The starting design was an 86-residue helical minibinder that lay with its second and third helices against an acylphosphatase from Trypanosomatidae. Nothing was measured at the bench: every structure and every outcome described here is a computational prediction.

Target sequence: MSVVSPENTTLKLRHIFVTGKVQGVFFRKYTQKTAREYGVTGWVRNTTDGRVEMVAEGTIEQIGFLERWCHSGSPRSSVTAVVADDIPQEEDRHVRRFTSFEIVS

Starting design: MTREEIREKYKPKIEKLLAKIKTPEDIDAILKEFMPLQNEMMDDLEKAAKENGESDVTEEALAIVADFQMTLFRKAREVVREAKRQ

A model of the two together, with the target as the first chain:
């Protein structure tokens, strides 16, 4: 498989949890808007323990912009921690698993 | 105050912040300057909601803040990408 383009770089999957006053403040909606602006695909949801959880697929740069935004958050949110971990992959990937960035249950 | 009046009140303040983002090193400081403006906008929107008998700020009103926030983050991305091209 050969996927070569000027913008094509290795895609990462990052698992991100955001802690703080982050539910009931439109955090997921702002996350979706931001992710789409940066070309990040994946999903975001509220957890039962009061956090926001997401999986972000994109280049290191794209995901980096989204992670920077997570520290600012939505209006009236108060972010106390952003914890992100790489989701292990068997090999370097250049084809997206997700087609969009969606709010899920 | 109407939602459009709030938008017009904050537009020039946001434009001043955009003008200050010239290099990647400017970004964190300018985003910090935005946070109090964001809180002022939310205060104005909350007052407007109360005056209209609404229990909370609507999704439509919050879109005003989202648009300004995204404008700043879009500029930040542009500046980072420009620096990498040089």
């Amino acid at each position: 498989m050969s996927v070569v383009s000027p913008e094509n770089t290795t895609l990462k999957l990052r698992h991100i949890f955001v802690t703080g006053k982050v539910q009931g403040v439109f955090f997921r909606k702002y996350t979706q808007k931001t992710a789409r602006e940066y070309g990040v695909t994946g999903w975001v949801r509220n957890t039962t323990d009061g956090r926001v959880e997401m999986v972000a697929e994109g280049t290191i740069e794209q995901i980096g912009f989204l992670e920077r935004w997570c520290h600012s958050g939505s209006p009236r949110s108060s972010v106390t921690a952003v914890v992100a971990d790489d989701i292990p992959q068997e090999e370097d990937r250049h084809v997206r698993r997700f087609t969009s960035f969606e709010i899920v249950s | 105050m109407t939602r459009e009046e709030i938008r017009e009140k904050y537009k020039p303040k946001i434009e001043k912040l955009l003008a200050k983002i010239k290099t990647p090193e400017d970004i964190d400081a300018i985003l910090k300057e935005f946070m109090p403006l964001q809180n002022e906008m939310m205060d104005d929107l909350e007052k407007a909601a109360k005056e209209n008998g609404e229990s909370d700020v609507t999704e439509e009103a919050l879109a005003i803040v989202a648009d300004f926030q995204m404008t700043l983050f879009r500029k930040a991305r542009e500046v980072v990408r420009e620096a990498k091209r040089q």

Binder helix 3 supplied most of the interface. Its L62, A66, M70, F73, R77 and V80 lay along a largely aromatic surface that included target F26, Y30, T34, Y38, F65 and W69. Near the middle, binder Q69 hydrogen-bonded to target W69 and the backbone of target G73. Binder E59, D67 and R74 formed salt bridges with target K29, K33 and E37, respectively, and binder R81 and K84 paired with target E61. Helix 2 met target R68 at one end and the target loop carrying P75 and R76 at the other.

Each trial was built on and compared with the baseline, meaning the best design so far. Substitutions always refer to the binder.

Trial 1, E59N/V65I, was predicted to destabilize the complex. Binder E59 had paired with target K29, and binder V65 had rested on target P75. Asparagine removed the charge and isoleucine added bulk beside the proline. Either could have been responsible, but the variant could not be placed reliably on the target, and it was dropped.

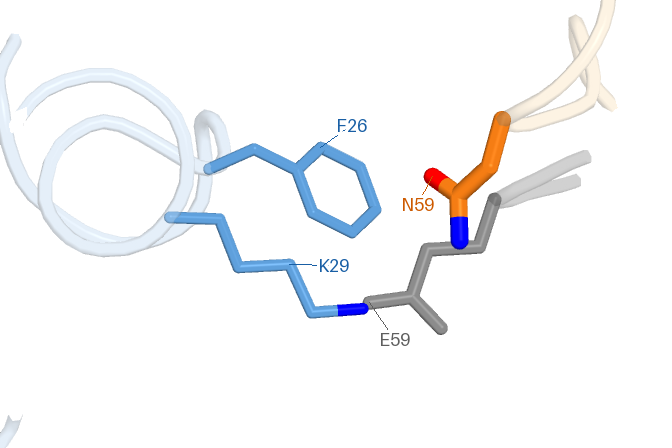
E59N beside target F26 and K29, with the old side chain in gray, the new one in orange and target residues in blue. In every panel, a dashed line is a polar contact in that particular model; some don't hold up in repeat predictions, and the text doesn't count them.

In trial 2, Q38W/F73Y, predicted affinity fell sharply. In the baseline, binder Q38 lay against target P75, and binder F73 met target Y38 and W69. Both replacements were larger, so crowding was plausible, although no dependable binding mode emerged to confirm it.

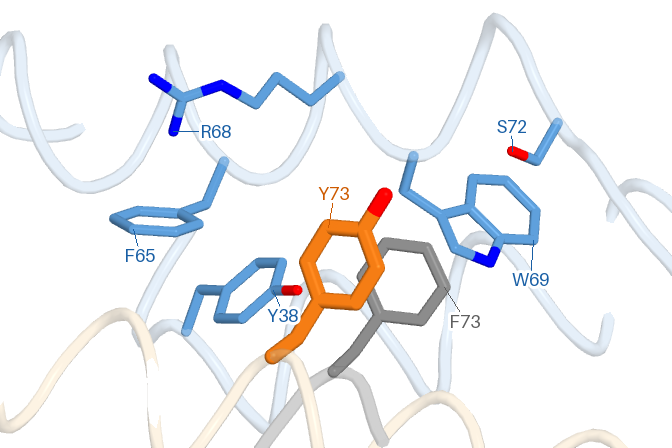
F73Y among target Y38, F65, R68, W69 and S72.

Trial 3, R74Y/R77H, was predicted to bind more weakly. Binder R74 had formed a salt bridge with target E37, while binder R77 had stretched across target Y38 and F65. Tyrosine carries no positive charge and histidine has less reach than arginine, which may explain the loss; the new contacts were uncertain.

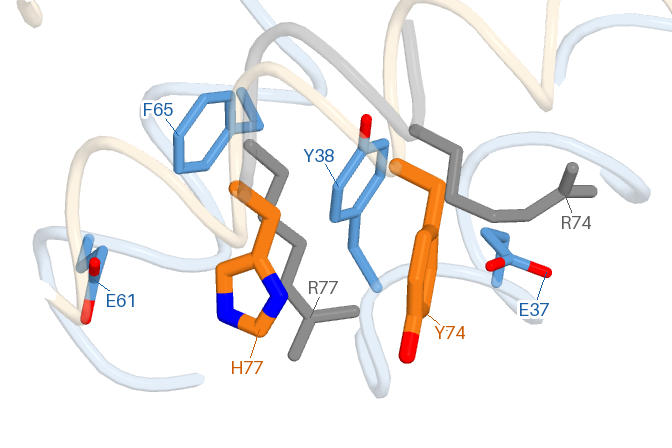
R74Y and R77H with target E37, Y38, E61 and F65.

With D28E/R74Y in trial 4, predicted affinity was much lower. These substitutions altered the binder's salt-bridge partners for target R68 and E37, lengthening the first and neutralizing the second. The variant had no well-defined position. R74Y had now appeared in two unfavorable pairs, making it a suspect without isolating its effect.

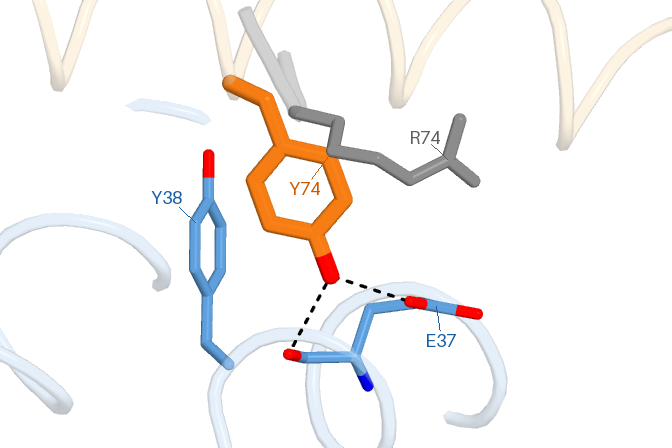
R74Y next to target E37 and Y38.

Trial 5 made the single substitution Q69L, and predicted affinity fell. The glutamine had touched target Y30 and hydrogen-bonded to target W69 and the G73 backbone; leucine only packed against W69. Nearby, binder V65 moved from target P75 to Y30, and binder M42 lost target R76. Despite its aromatic neighbors, this position appeared to need a polar group.

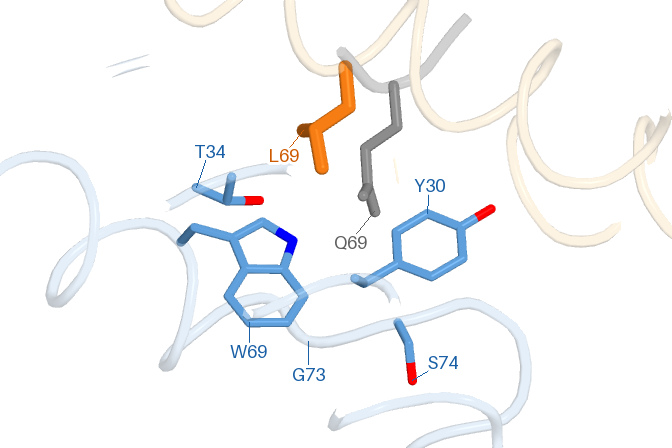
Q69L with target Y30, T34, W69, G73 and S74.

Trial 6, L31Y, was predicted to destabilize the complex severely. Binder L31 had made no persistent contact with the target, and the tyrosine variant could not be positioned with confidence. The contacts therefore did not explain the loss.

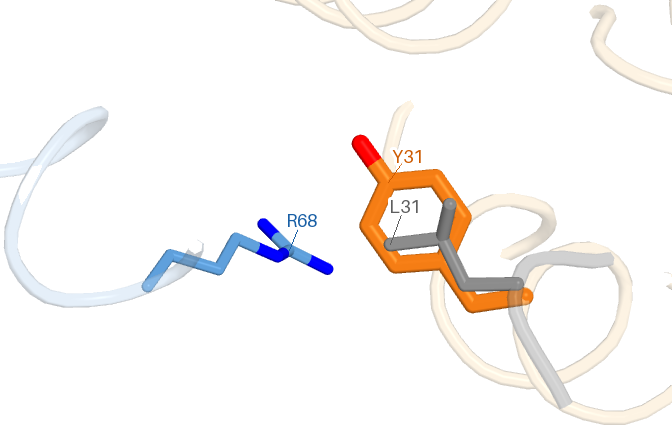
L31Y near target R68.

For trial 7, I27K/E59D, predicted affinity was lower. Binder I27 had leaned on target R68, so lysine may have brought like charges together. Aspartate kept the charge that had paired with target K29, but on a shorter side chain. The modelled complex was too uncertain to distinguish these possibilities.

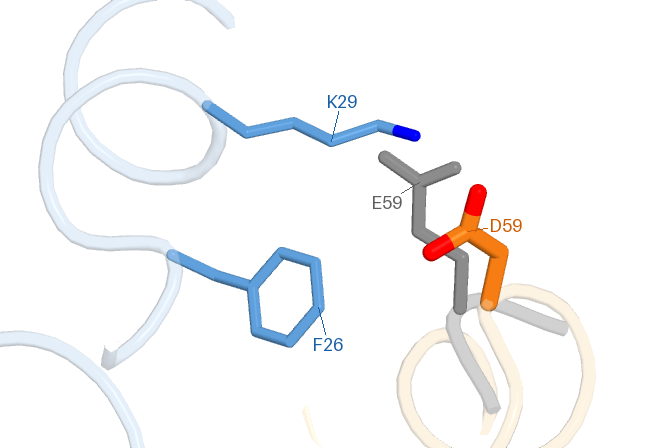
E59D near target F26 and K29, with the variant superimposed on the earlier design's pose.

Trial 8, E46D/F73A, was predicted to bind more weakly. Binder E46 had reached target R76, and the ring of binder F73 had rested against target W69. Shortening the acid could have strained the salt bridge, and alanine removed the ring altogether, but no trustworthy arrangement was obtained.

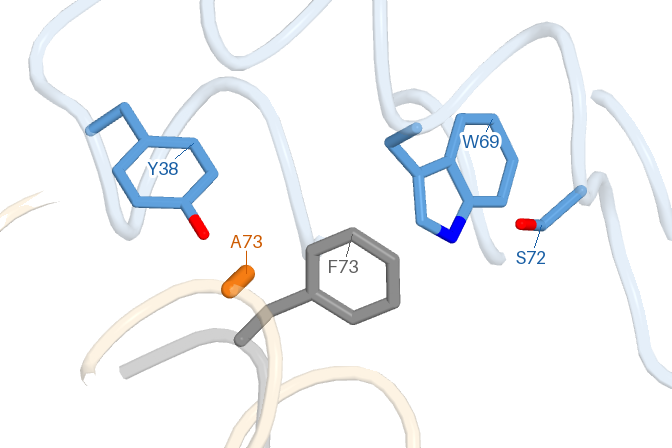
F73A with target Y38, W69 and S72.

In trial 9, E59S/R74E, predicted affinity fell steeply. Serine removed the charged partner of target K29, while glutamate put a negative charge where arginine had paired with target E37. Poorer charge matching was a reasonable inference, though the binder's placement was unresolved.

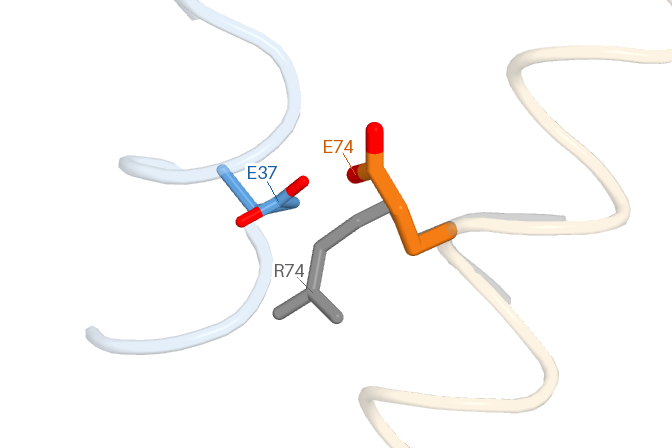
R74E beside target E37, with the variant overlaid on the earlier design's pose.

Trial 10, I27G/M70Y, was predicted to destabilize the complex strongly. Glycine removed the side chain that had met target R68 and may also have loosened helix 2. Tyrosine put a rigid ring where flexible methionine had fitted against target T34 and E37. No reliable new contacts could be read, and the starting design remained the baseline.

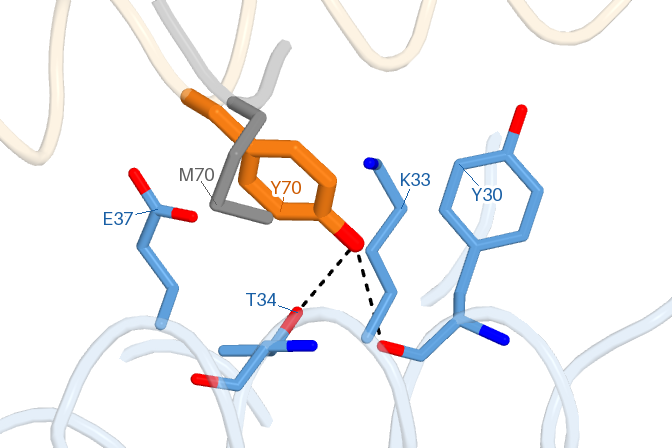
M70Y among target Y30, K33, T34 and E37.

Trial 11 introduced A63E alone, and predicted affinity rose. The alanine had no lasting target contact, whereas glutamate formed salt bridges with target K29 and K33. These lysines sit a helical turn apart, so one carboxylate could engage both, which probably accounted for the gain. Binder R77 also acquired a salt bridge with target E37. A63E was carried forward into the baseline.

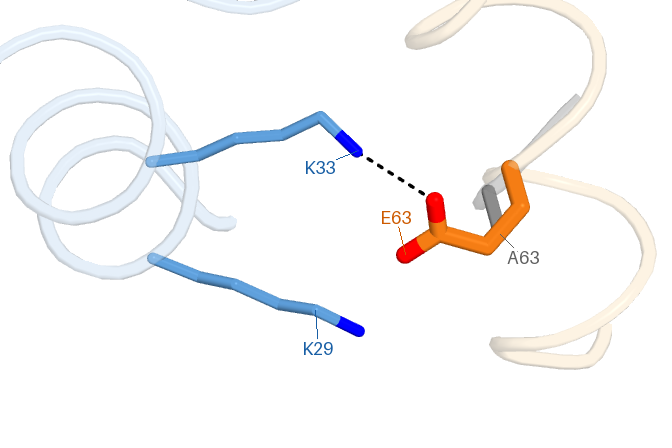
A63E with target K29 and K33.

Trial 12, F68L/F73H, was predicted to bind much more tightly. Binder position 68 made no steady target contact before or after. At position 73, histidine kept the packing on target W69, gave up a backbone hydrogen bond with target Y38, reached target R68 and hydrogen-bonded to target S72, which phenylalanine had only rested against. A smaller, polar ring seemed to suit this partly polar site, although F68L may have contributed from within the binder.

Elsewhere, binder L31 met target R68, and target R76 exchanged its salt bridge with binder D43 for one with binder D56. Both substitutions joined A63E in the baseline.

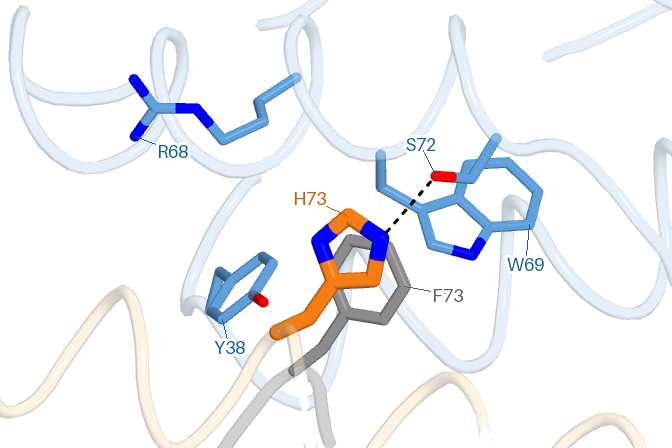
F73H among target Y38, R68, W69 and S72.

With M35Y/M70Y in trial 13, predicted affinity was lower. Binder M35 had only grazed target S72, and its replacement hydrogen-bonded to the backbone of target H71. Binder M70 had rested on target T34; tyrosine hydrogen-bonded to T34 and the backbone of target Y30 and lay against target K33 and W69. The richer contacts did not explain the decline, and neither substitution was kept.

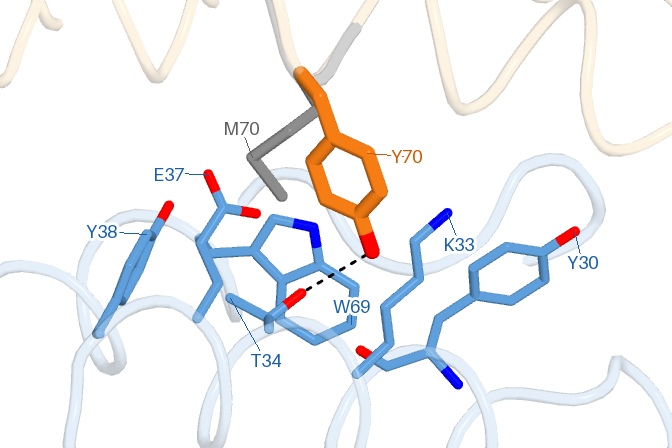
M70Y with target Y30, K33, T34, E37, Y38 and W69.

Trial 14, L62V/R81F, was predicted to bind far more weakly. Valine stayed on target F26 and met target Y30, but lost leucine's contact with target R76. Phenylalanine found no steady partner where arginine had paired with target E61. Binder Q38 also lost a hydrogen bond to the target P75 backbone, and target R76 switched from binder D56 back to D43. Either the missing charge or the altered hold on the loop could have mattered.

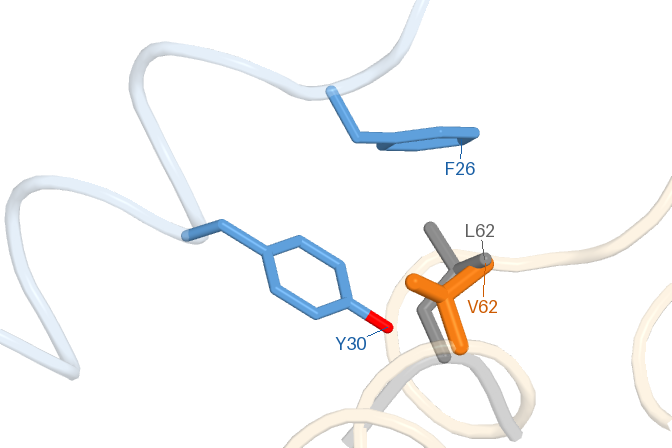
L62V beside target F26 and Y30, with the old binder superimposed on the new pose.

In trial 15, I27Y/A66M, predicted affinity fell sharply. Tyrosine merely brushed target Y38 and R68, where isoleucine had sat against R68. Binder A66 had fitted against target Y30 and P75, whereas methionine extended over target K29, Y30 and K33. The binder shifted, and its Q38 and D56 again lost their links to the target loop. Position 66 may have had little room for a long side chain, but it was not tested alone.

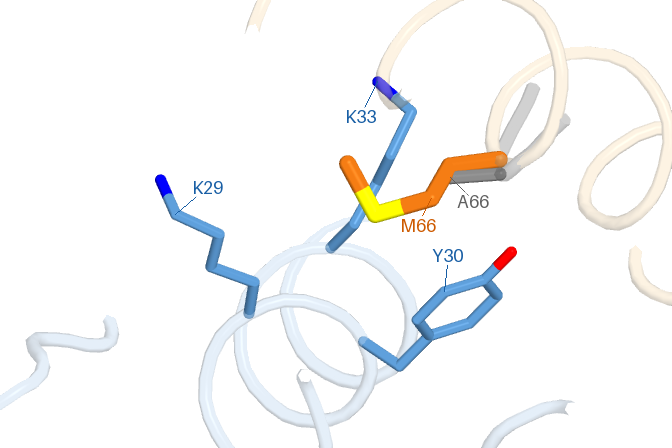
A66M with target K29, Y30 and K33, the old binder overlaid on the new pose.

Trial 16, Q69M, was predicted to destabilize the complex greatly. Methionine lay against target Y30 and W69 but did not reproduce glutamine's hydrogen bonds to target W69 and the G73 backbone. The binder moved, and its L31, Q38 and D56 lost their respective interactions with target R68, P75 and R76. Together with Q69L, this suggested that the amide helped hold the binder in register.

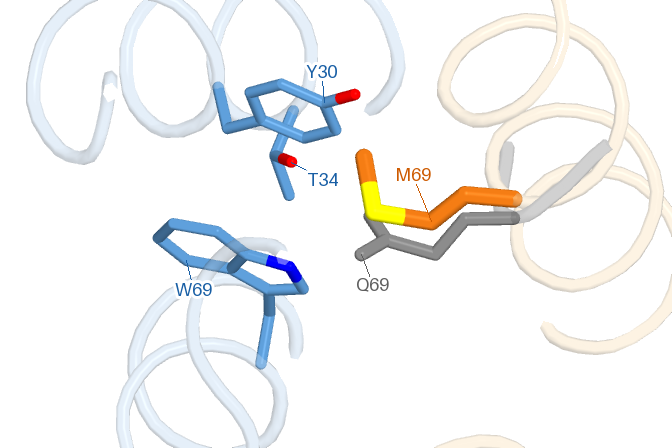
Q69M near target Y30, T34 and W69, with the old binder placed onto the new pose.

For trial 17, E46W/R77G, predicted affinity was much lower. Tryptophan gave up the salt bridge with target R76 and made no consistent contact in return. Glycine scarcely reached target F65, whereas arginine had covered both target Y38 and F65. Lost charge pairing, lost packing and a more flexible helix 3 were all plausible causes.

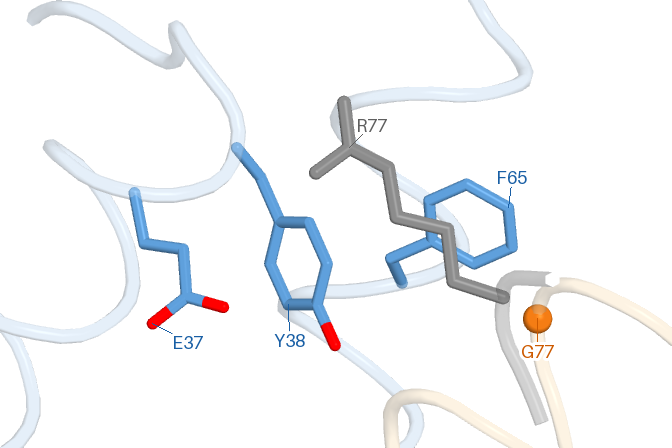
R77G with target E37, Y38 and F65.

Trial 18, R3L/Q38K, was predicted to stabilize the complex. Binder position 3, in helix 1, had no regular target contact in either form. Binder Q38 had hydrogen-bonded to the backbone of target P75; lysine instead lay along that proline and bonded to the backbones of target S72 and S74. An amine on a long, flexible chain suits backbone carbonyls, making Q38K the likelier contributor, though it was not isolated. Binder E63 gained a hydrogen bond to target Y30, while binder D67 lost its salt bridge with target K33 and binder Q69 its bond to target W69. Both substitutions were kept.

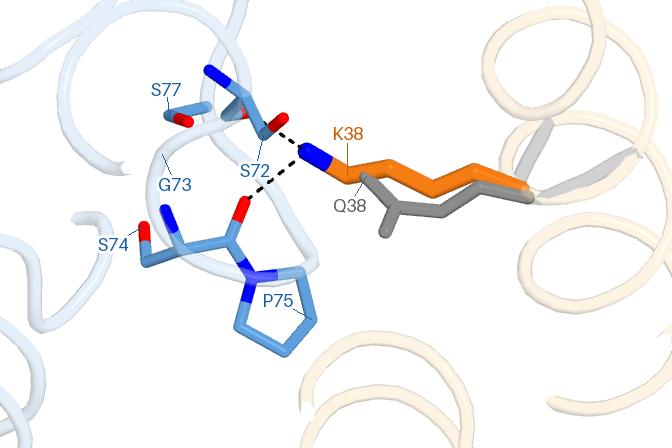
Q38K beside target S72, G73, S74, P75 and S77.

The best design overall carried R3L/Q38K/A63E/F68L/F73H. It was predicted to bind much more tightly than the starting design, and its interface was modelled with confidence.

Final design: MTLEEIREKYKPKIEKLLAKIKTPEDIDAILKEFMPLKNEMMDDLEKAAKENGESDVTEEALEIVADLQMTLHRKAREVVREAKRQ

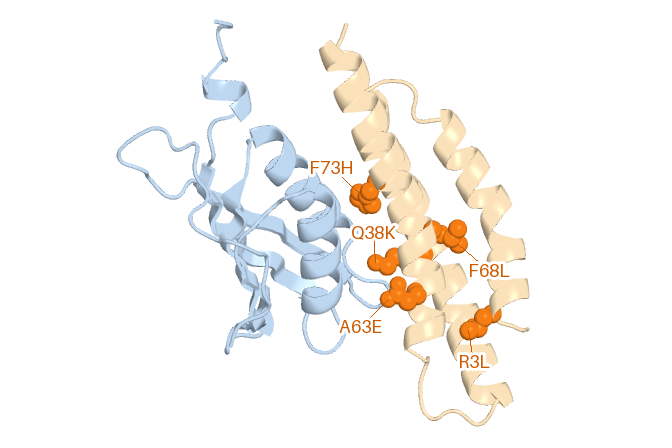
The whole final complex, with the target in pale blue, the binder in pale orange and side chains that differ from the start as orange spheres.

Against this target, the predictions favored hydrogen-bonding side chains facing target S72 through P75: glutamine at binder position 69, histidine at 73 and lysine at 38. They also favored glutamate at binder position 63, opposite target K29 and K33. The evidence for positions 63 and 69 came from single substitutions, while that for 38 and 73 came from pairs. Around these, the favored binder kept nonpolar I27 and L31 on target R68, L62 and the small A66 on the patch formed by target F26, Y30 and P75, and the long R77 across target Y38 and F65. Acids at binder positions 28, 56 and 59 matched target R68, R76 and K29, and bases at 74, 81 and 84 matched target E37 and E61.

The predictions disfavored nonpolar replacements for binder Q69 and tyrosine at binder position 31. Less certainly, because the substitutions came in pairs, they argued against shortening, neutralizing or reversing salt-bridge partners, placing glycine in the contact helices, and adding bulk at binder positions 66 and 70.